# Substitutions in a minibinder against RNA 2',3'-cyclic phosphodiesterase

The target was RNA 2',3'-cyclic phosphodiesterase from a Bacteroidota bacterium.

Target sequence: MTSVVPSPTLRTFIGVPLPASREMRNLLREWAGSFPRSSIKWADPAHWHLTLTFLGDTTPPQAESIGKELFARWENLPAFSIRLKGMGLFGGLNRPRVIWIGVDDEEGMLQRLKVDSDETALRHGFEPDERPFRPHLTLARPRLVREKSCLREMLDKYKDHDWGDVVVKEVIFFESRLRPEGAVHLPLRKFPFMAG

Starting binder sequence: MKLTPEQRKKVKELYKKAIEIYEETEDADVVIDYIMKNLTDEEIEFVAKVVSEEVPNDAYGLFLKSILSDVLRKRGLPGKVKFQ

A model of the two together, with the target as the first chain:
């Protein structure tokens, strides 16, 4: 005799992990030292990622079915490179809101993954975000920046900087859980690409 | 979240318009002014709740959440919705 409890939904999204290189971790440490600790919330470089599709509330059967479809779509794709370029700001220097690193998808493979991910979401009853896909790697969220000249100098210095190529080795289907200190992203399923 | 079709349409239209205004002007204050002029307190609370629950924390999503946080504060509603 078993009591059946409805399965809870998971908050999920499909994303591309882009963990920072040693060089980028070193630069982040220098930047963090250039500003008061509480003035800018820096994204954890071990968990840098790009979001392809946000699904939101997803049941375990939906997650299983989505995972199977994505696996079939991606199982034979090779790993590929993207380029991280430049640094930008949303909100302007008077009220900075988001600092980001640009992404150059020269081969078009991120766009291909975005399309596949959105189509899979649609087939499973989700409504993907209609905004144009313009991937930006979130670097930081300014809180209260009194030293605006320091911020301007950093942005000017890295506006056209070439951070180099990053090999995209996998996509991950994540569960997002909220904690007091921020979201924690747990892998539900990984989609590794073939080594090139 | 219980959305009527009309409420869902309004949230989507605000989203699109906010991004369009920002892309045209590069001025977040213009986006804030648009929202302040065109939505009631109840509509602002509703939109903020939907955005907090359904919009990812990508760069544009974080930008919009920051905008809505300022709008809520300007309207005297700062505790009604929390973003991440």
């Amino acid at each position: 005799m078993t009591s059946v409890v409805p399965s809870p939904t998971l908050r999920t999204f499909i994303g591309v992990p882009l963990p920072a290189s040693r060089e980028m971790r070193n630069l982040l440490r220098e930047w963090a030292g250039s500003f008061p600790r509480s003035s800018i919330k820096w994204a954890d470089p071990a968990h840098w990622h790009l979001t392809l599709t946000f699904l939101g509330d997803t049941t375990p059967p939906q997650a299983e079915s989505i995972g199977k479809e994505l696996f079939a779509r991606w199982e034979n794709l090779p790993a590929f490179s993207i380029r991280l370029k430049g640094m930008g700001l949303f909100g302007g220097l008077n009220r900075p809101r988001v600092i980001w690193i640009g992404v150059d998808d020269e081969e078009g493979m991120l766009q291909r993954l975005k399309v596949d991910s959105d189509e899979t979401a649609l087939r499973h009853g989700f409504e993907p975000d209609e905004r144009p896909f313009r991937p930006h790697l979130t670097l930081a969220r300014p809180r209260l920046v009194r030293e605006k000249s320091c911020l301007r100098e950093m942005l000017d210095k890295y506006k056209d900087h070439d951070w180099g190529d990053v090999v995209v080795k996998e996509v991950i289907f994540f569960e997002s859980r909220l904690r007091p200190e921020g979201a924690v992203h747990l892998p539900l399923r990984k989609f590794p690409f073939m080594a090139g | 979240m219980k959305l009527t079709p009309e409420q869902r349409k309004k949230v989507k239209e605000l989203y699109k318009k906010a991004i369009e205004i920002y892309e045209e002007t590069e001025d977040a204050d213009v986006v804030i002014d648009y929202i302040m002029k065109n939505l009631t307190d109840e509509e602002i609370e509703f939109v903020a709740k939907v955005v907090s629950e359904e919009v990812p924390n990508d760069a544009y999503g974080l930008f919009l959440k920051s905008i809505l946080s300022d709008v809520l504060r300007k309207r005297g509603l700062p505790g009604k919705v929390k973003f991440q």

All structures and effects of substitutions were inferred from computational predictions, not measured.

## Candidate 1: I19E and F63W

The predicted verdict on I19E with F63W was a severely impaired binder. In the starting design, which served as the parent, Ile19 on helix 1 rested against target Arg131, and Phe63 on helix 4 against target Phe90 and Arg97. The candidate could not be placed reliably on the target. Tryptophan may have been too bulky, or glutamate a poor replacement for a nonpolar contact, but the two effects could not be separated. Neither substitution was kept.

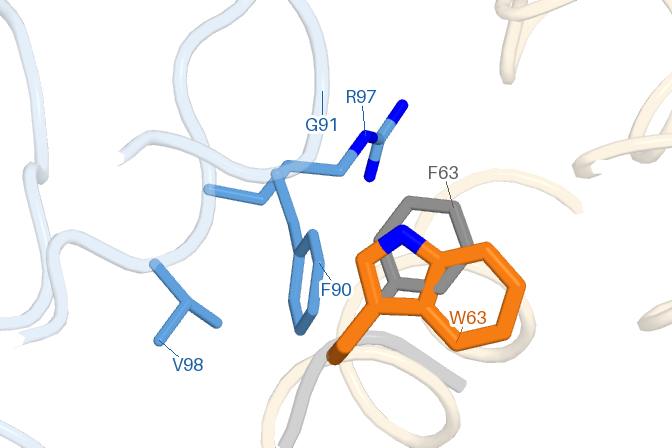
F63W overlaid on the parent's pose near target Phe90 and Arg97, with the old side chain gray, the new one orange and target residues blue. Throughout, dashed lines are the polar contacts of just the one model drawn; the text follows the consensus of the predictions, so the two can differ.

## Candidate 2: A28P and D58E

Under A28P and D58E, modelled binding was far worse. The binder's Ala28, on helix 2, had only grazed target Arg97, and its loop residue Asp58 had brushed target Arg131 and Thr138. These slight contacts did not explain why no dependable binding arrangement emerged. Proline may have distorted the helix, or the longer glutamate may have crowded the loop. The parent was retained.

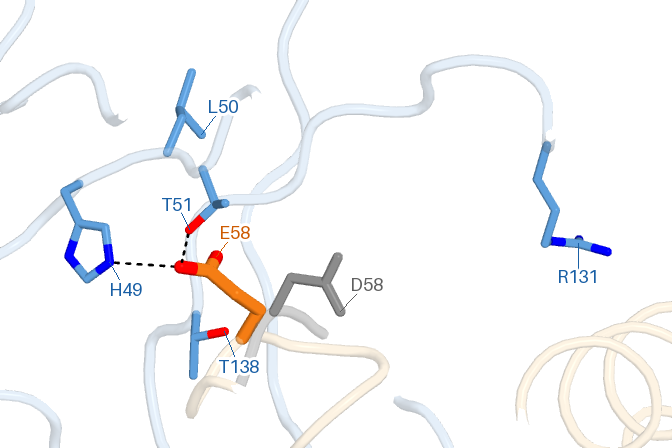
D58E near target His49, Thr51, Arg131 and Thr138.

## Candidate 3: I67R

The I67R variant was predicted to engage the target much less strongly than the parent. Ile67, on binder helix 4, had leaned on target Arg97, and with arginine there the binder's placement became uncertain. The hydrocarbon stem of an arginine can accept a nonpolar neighbour, whereas a second positive charge probably repelled Arg97. The substitution was dropped.

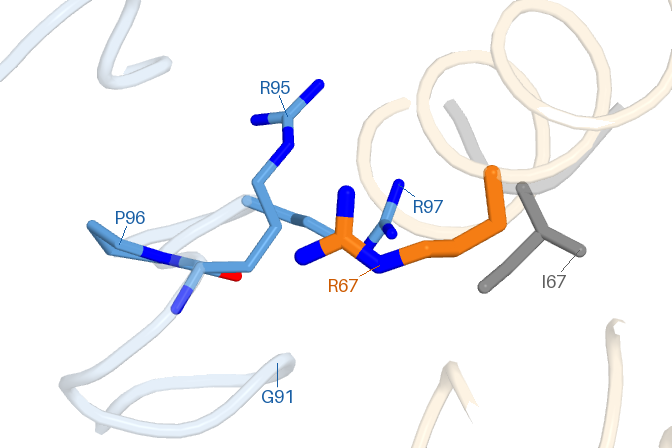
I67R overlaid on the parent's pose near target Arg95, Pro96 and Arg97.

## Candidate 4: K10M and K12R

The model suggested that K10M with K12R raised affinity. On binder helix 1, position 10 made no lasting target contact as either residue. Lys12 had formed a salt bridge with target Glu127; Arg12 kept it and added hydrogen bonds to the backbone of target Glu127 and Pro128. Binder Arg8 also settled against Glu127. Arginine's broader array of hydrogen bond donors plausibly helped, although a contribution from Met10 could not be excluded. This candidate became the parent.

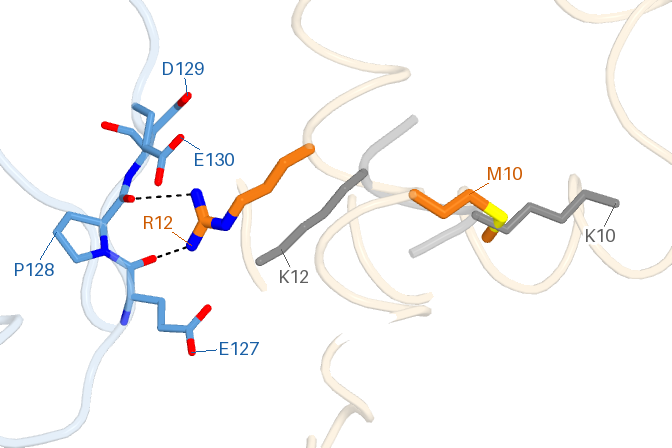
K12R and K10M, with target Glu127, Pro128, Asp129 and Glu130.

## Candidate 5: L62F and D70A

Evaluated together, L62F and D70A gave far weaker computed binding. On binder helix 4, Leu62 had lain against target Arg141, while Asp70 formed salt bridges with target Arg95 and Arg97. Alanine could supply neither bridge, and phenylalanine may have fitted poorly, but the new complex was too uncertain to show which mattered. Both were discarded.

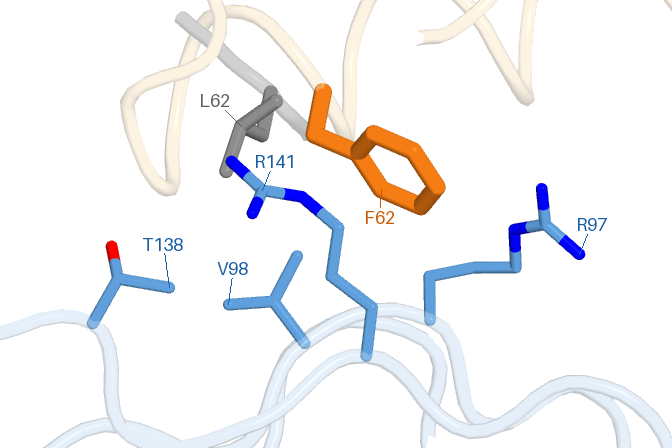
L62F near target Arg97, Val98, Thr138 and Arg141.

## Candidate 6: A59P

With A59P, the binder was expected to bind about as tightly as the parent. Ala59, on helix 4, had touched target Phe90, Trp100 and His136 and made a backbone hydrogen bond to target Thr138. Proline extended the packing to target Val98 and Thr138 but lacked that bond, while binder Asn57 gained a backbone bond to Thr138. These changes may have balanced out, and the parent stayed.

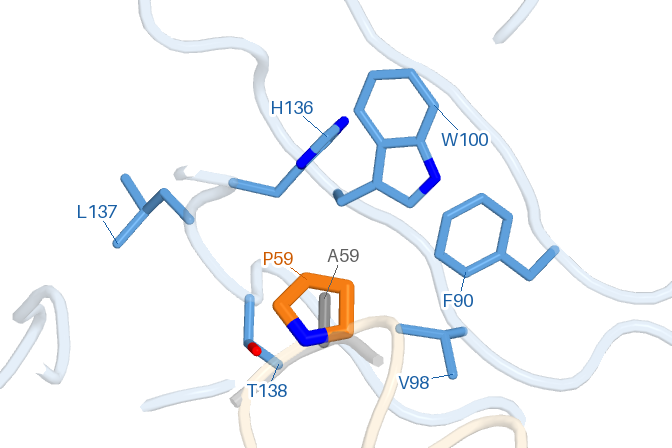
A59P among target Phe90, Val98, Trp100, His136 and Thr138.

## Candidate 7: R8Y and S66E

For R8Y with S66E, the computed verdict was a greatly weakened binder. On binder helix 1, Tyr8 hardly reached target Glu127, with which Arg8 had formed a salt bridge. On helix 4, Glu66 traded serine's hydrogen bonds to target Arg97 for salt bridges with target Arg97, Arg141 and Arg143, and binder Ile67 lost its contact with Arg97. The added charge pairs apparently could not repay the losses, so the pair was set aside.

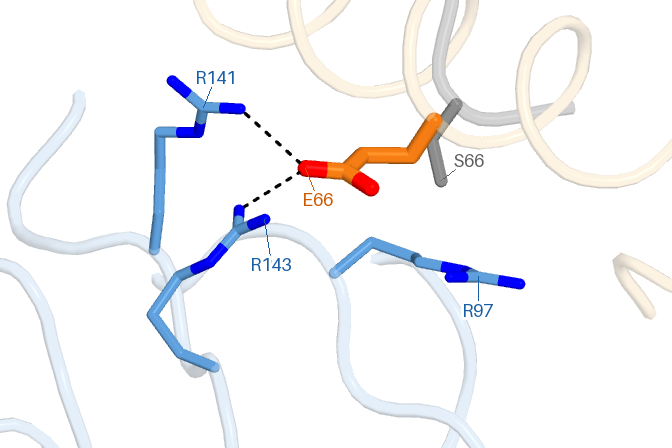
S66E with target Arg97, Arg141 and Arg143.

## Candidate 8: F63L

Under F63L, predicted binding was better. On binder helix 4, leucine sat against target Phe90 and Arg97, just as phenylalanine had. Elsewhere, binder Lys16 and Glu23 gained salt bridges to target Glu130 and Arg131 respectively, and binder Ala28 closed onto Arg97, although binder Arg8 and Tyr15 lost contacts. The smaller hydrophobic side chain may have let the binder seat more comfortably. Leu63 was carried forward.

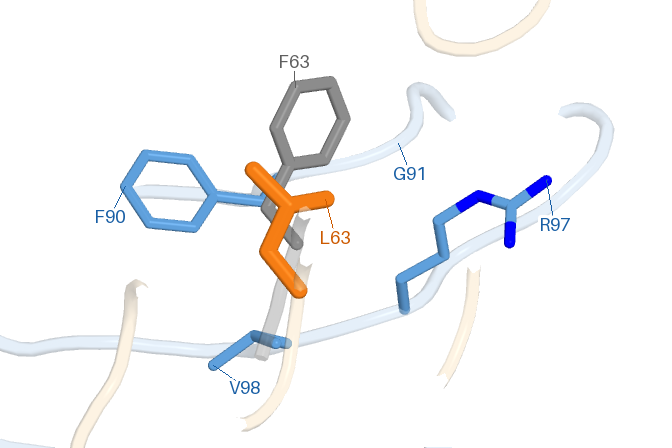
F63L beside target Phe90, Gly91, Arg97 and Val98.

## Candidate 9: A59P alongside Leu63

On the new parent, the A59P variant was modelled to engage the target about as strongly as before. Proline again exchanged the backbone hydrogen bond to target Thr138 for broader packing, adding target Val98, Trp100 and Thr138 to Phe90 and His136. Touching more residues at this position again brought no clear benefit, and Ala59 remained.

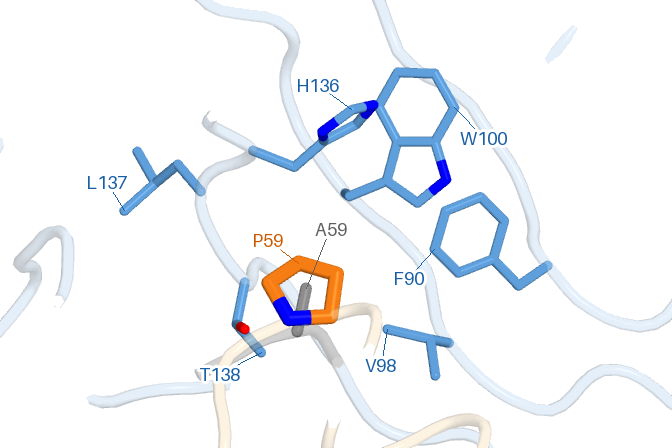
A59P with target Phe90, Val98, Trp100, His136 and Thr138.

## Candidate 10: Y22R and E23D

The model suggested that Y22R with E23D left affinity far lower. Tyr22, on binder helix 1, had rested on target Phe90 and hydrogen bonded to the backbone of target Gly91. Arginine still touched Phe90, but lost the bond and brought positive charge close to target Arg134. Binder Glu23 had paired with both target Arg131 and Arg134, whereas the shorter aspartate reached only Arg134. Either change could have been costly, and neither was kept.

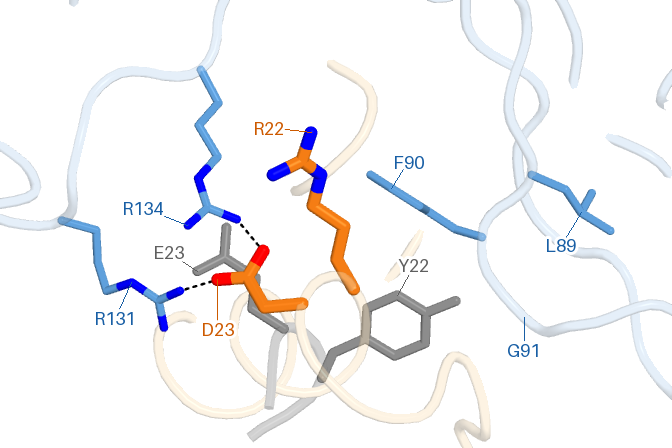
Y22R and E23D near target Phe90, Gly91, Arg131 and Arg134.

## Candidate 11: E53I and N57D

On evaluation, E53I with N57D was predicted to bind more strongly than the parent. Position 53, on binder helix 3, kept its backbone hydrogen bond to target Arg11 and gained hydrophobic contact with target Leu178. In the following loop, Asn57 had only skimmed the target, but aspartate formed a salt bridge with Arg11. Binder Ser52 and Val55 added backbone bonds to that arginine, while binder Arg12 let go of target Glu127. Either substitution may have helped anchor this region, and both entered the parent.

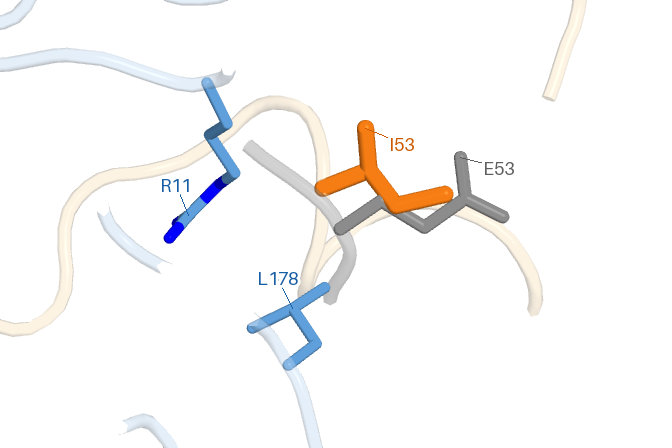
E53I with target Arg11 and Leu178.

## Candidate 12: I32L

With I32L, binding was expected to be about as tight as before. Ile32, on binder helix 2, had scarcely met target Arg97, and leucine made no consistent contact, as suited a peripheral position. The salt bridge from binder Asp57 to target Arg11 disappeared without evident cost, suggesting it was not essential. The parent was unchanged.

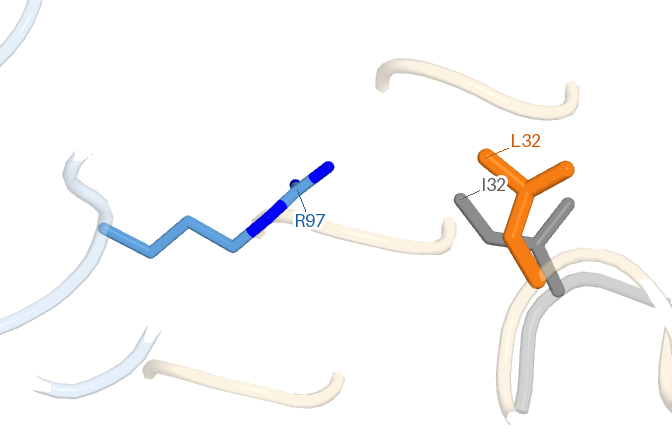
I32L and target Arg97.

## Candidate 13: S52A

The predicted verdict on S52A was a roughly equivalent binder. Ser52, on helix 3, had made a backbone hydrogen bond to target Arg11, whereas alanine merely brushed target Leu178. Binder Asp57 again lost its salt bridge, but binder Arg12 regained one with target Glu127, perhaps compensating. Ser52 was retained.

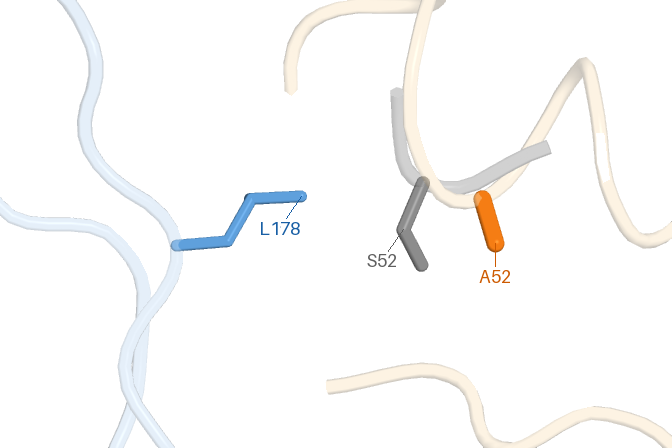
S52A near target Leu178.

## Candidate 14: R12A and D70K

Under R12A and D70K, computed binding was much worse. By now, Arg12 on binder helix 1 only skirted target Phe54, Leu55 and Gly56, while Asp70 on helix 4 still bridged target Arg95 and Arg97. No trustworthy complex emerged. A lysine facing those arginines would probably be repelled, though removing Arg12 may also have contributed. Both substitutions were dropped.

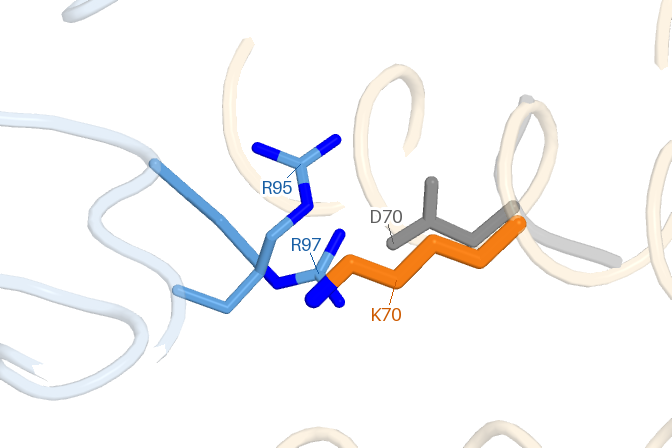
D70K overlaid on the parent's pose beside target Arg95 and Arg97.

## Candidate 15: R12L and D57N

The variant carrying R12L and D57N was predicted to engage the target less strongly than the parent. Binder Leu12 replaced arginine's light contacts with a glancing one at target Pro128. Restoring asparagine at binder position 57 removed the salt bridge to target Arg11, and the backbone bonds from binder Ser52 and Val55 to Arg11 also vanished. A looser hold there was a plausible cause, but could not be assigned to either substitution. The parent stood.

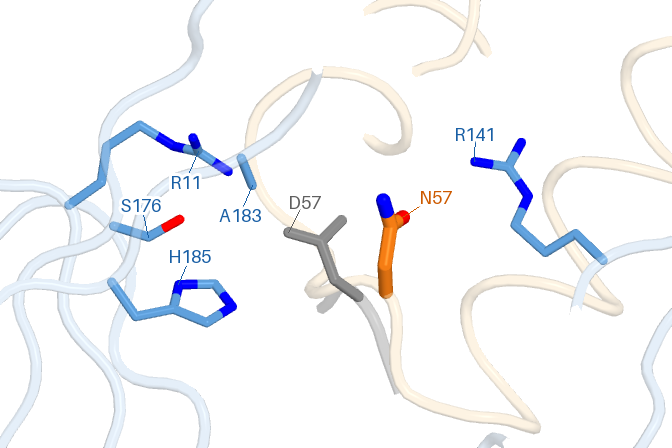
D57N near target Arg11, Arg141, Ala183 and His185.

## Candidate 16: A28W and L63F

The model suggested that A28W with L63F sharply lowered affinity. On binder helix 2, Trp28 lay against target Gly91 and Arg95, whereas alanine had met Arg97. Binder Phe63 kept leucine's partners, but Ser66 lost its backbone bond to target Arg97 and Ile67 lost its packing there. The added bulk may have pushed helix 4 out of position, consistent with the earlier preference for Leu63. Neither was kept.

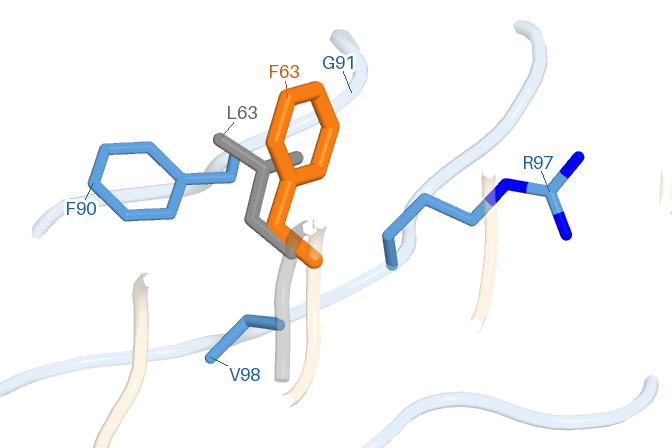
L63F beside target Phe90, Gly91, Arg97 and Val98.

## Candidate 17: R12T

Evaluated alone, R12T gave weaker predicted binding than the parent. Threonine on binder helix 1 only grazed target Glu130, and arginine's contacts had been equally light, so direct contacts did not explain the result. Binder Arg8 and Tyr15 gained contacts, but Ile19 left target Arg131, and Ser52 and Val55 lost their bonds to target Arg11. Arg12 may therefore have influenced how the whole binder sat, and it was retained.

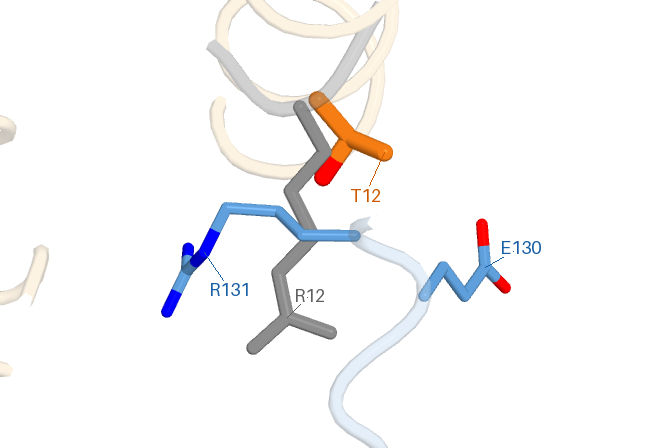
R12T near target Glu130 and Arg131, with the parent overlaid on the new pose.

## The final design

Candidate 11 was the best overall. It carried K10M, K12R, E53I, N57D and F63L, and was predicted to bind far better than the starting design, with a confidently modelled interface.

Final binder sequence: MKLTPEQRKMVRELYKKAIEIYEETEDADVVIDYIMKNLTDEEIEFVAKVVSIEVPDDAYGLLLKSILSDVLRKRGLPGKVKFQ

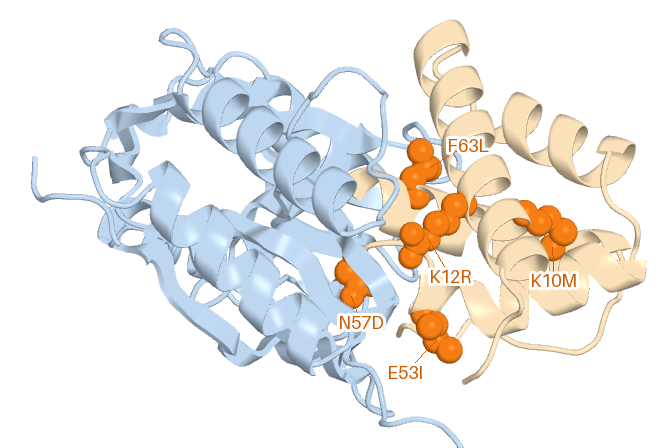
The final complex, with the target pale blue, the binder pale orange and side chains that differ from the start as orange spheres.

## What this target wants from a binder

The predictions favored compact side chains on binder helix 4 against the surface around target Phe90, Arg97 and Arg141. Leucine outperformed phenylalanine at position 63, and alanine and proline served equally at 59. Tyr60, Leu62 and Ile67 supplied further packing, Ser66 hydrogen bonded to target Arg97, and acidic Asp70 paired with target Arg95 and Arg97.

On binder helix 1, the favored design had arginine at 12, nonpolar Ile19, a tyrosine at 22 that both packed and hydrogen bonded, and a glutamate at 23 long enough to reach target Arg131 and Arg134. Hydrophobic Ile53 and acidic Asp57 on the binder were favored as a pair, facing target Leu178 and Arg11.

The predictions argued against positive charge near the target's arginines, most directly at binder position 67 and, from paired substitutions, at 22 and 70. Larger aromatic side chains at 28, 62 and 63 also appeared in much poorer candidates, though only Phe63 was isolated. Extra salt bridges did not guarantee better predicted binding, so the favored course was to complement the target's positive charge while preserving close packing and backbone hydrogen bonds.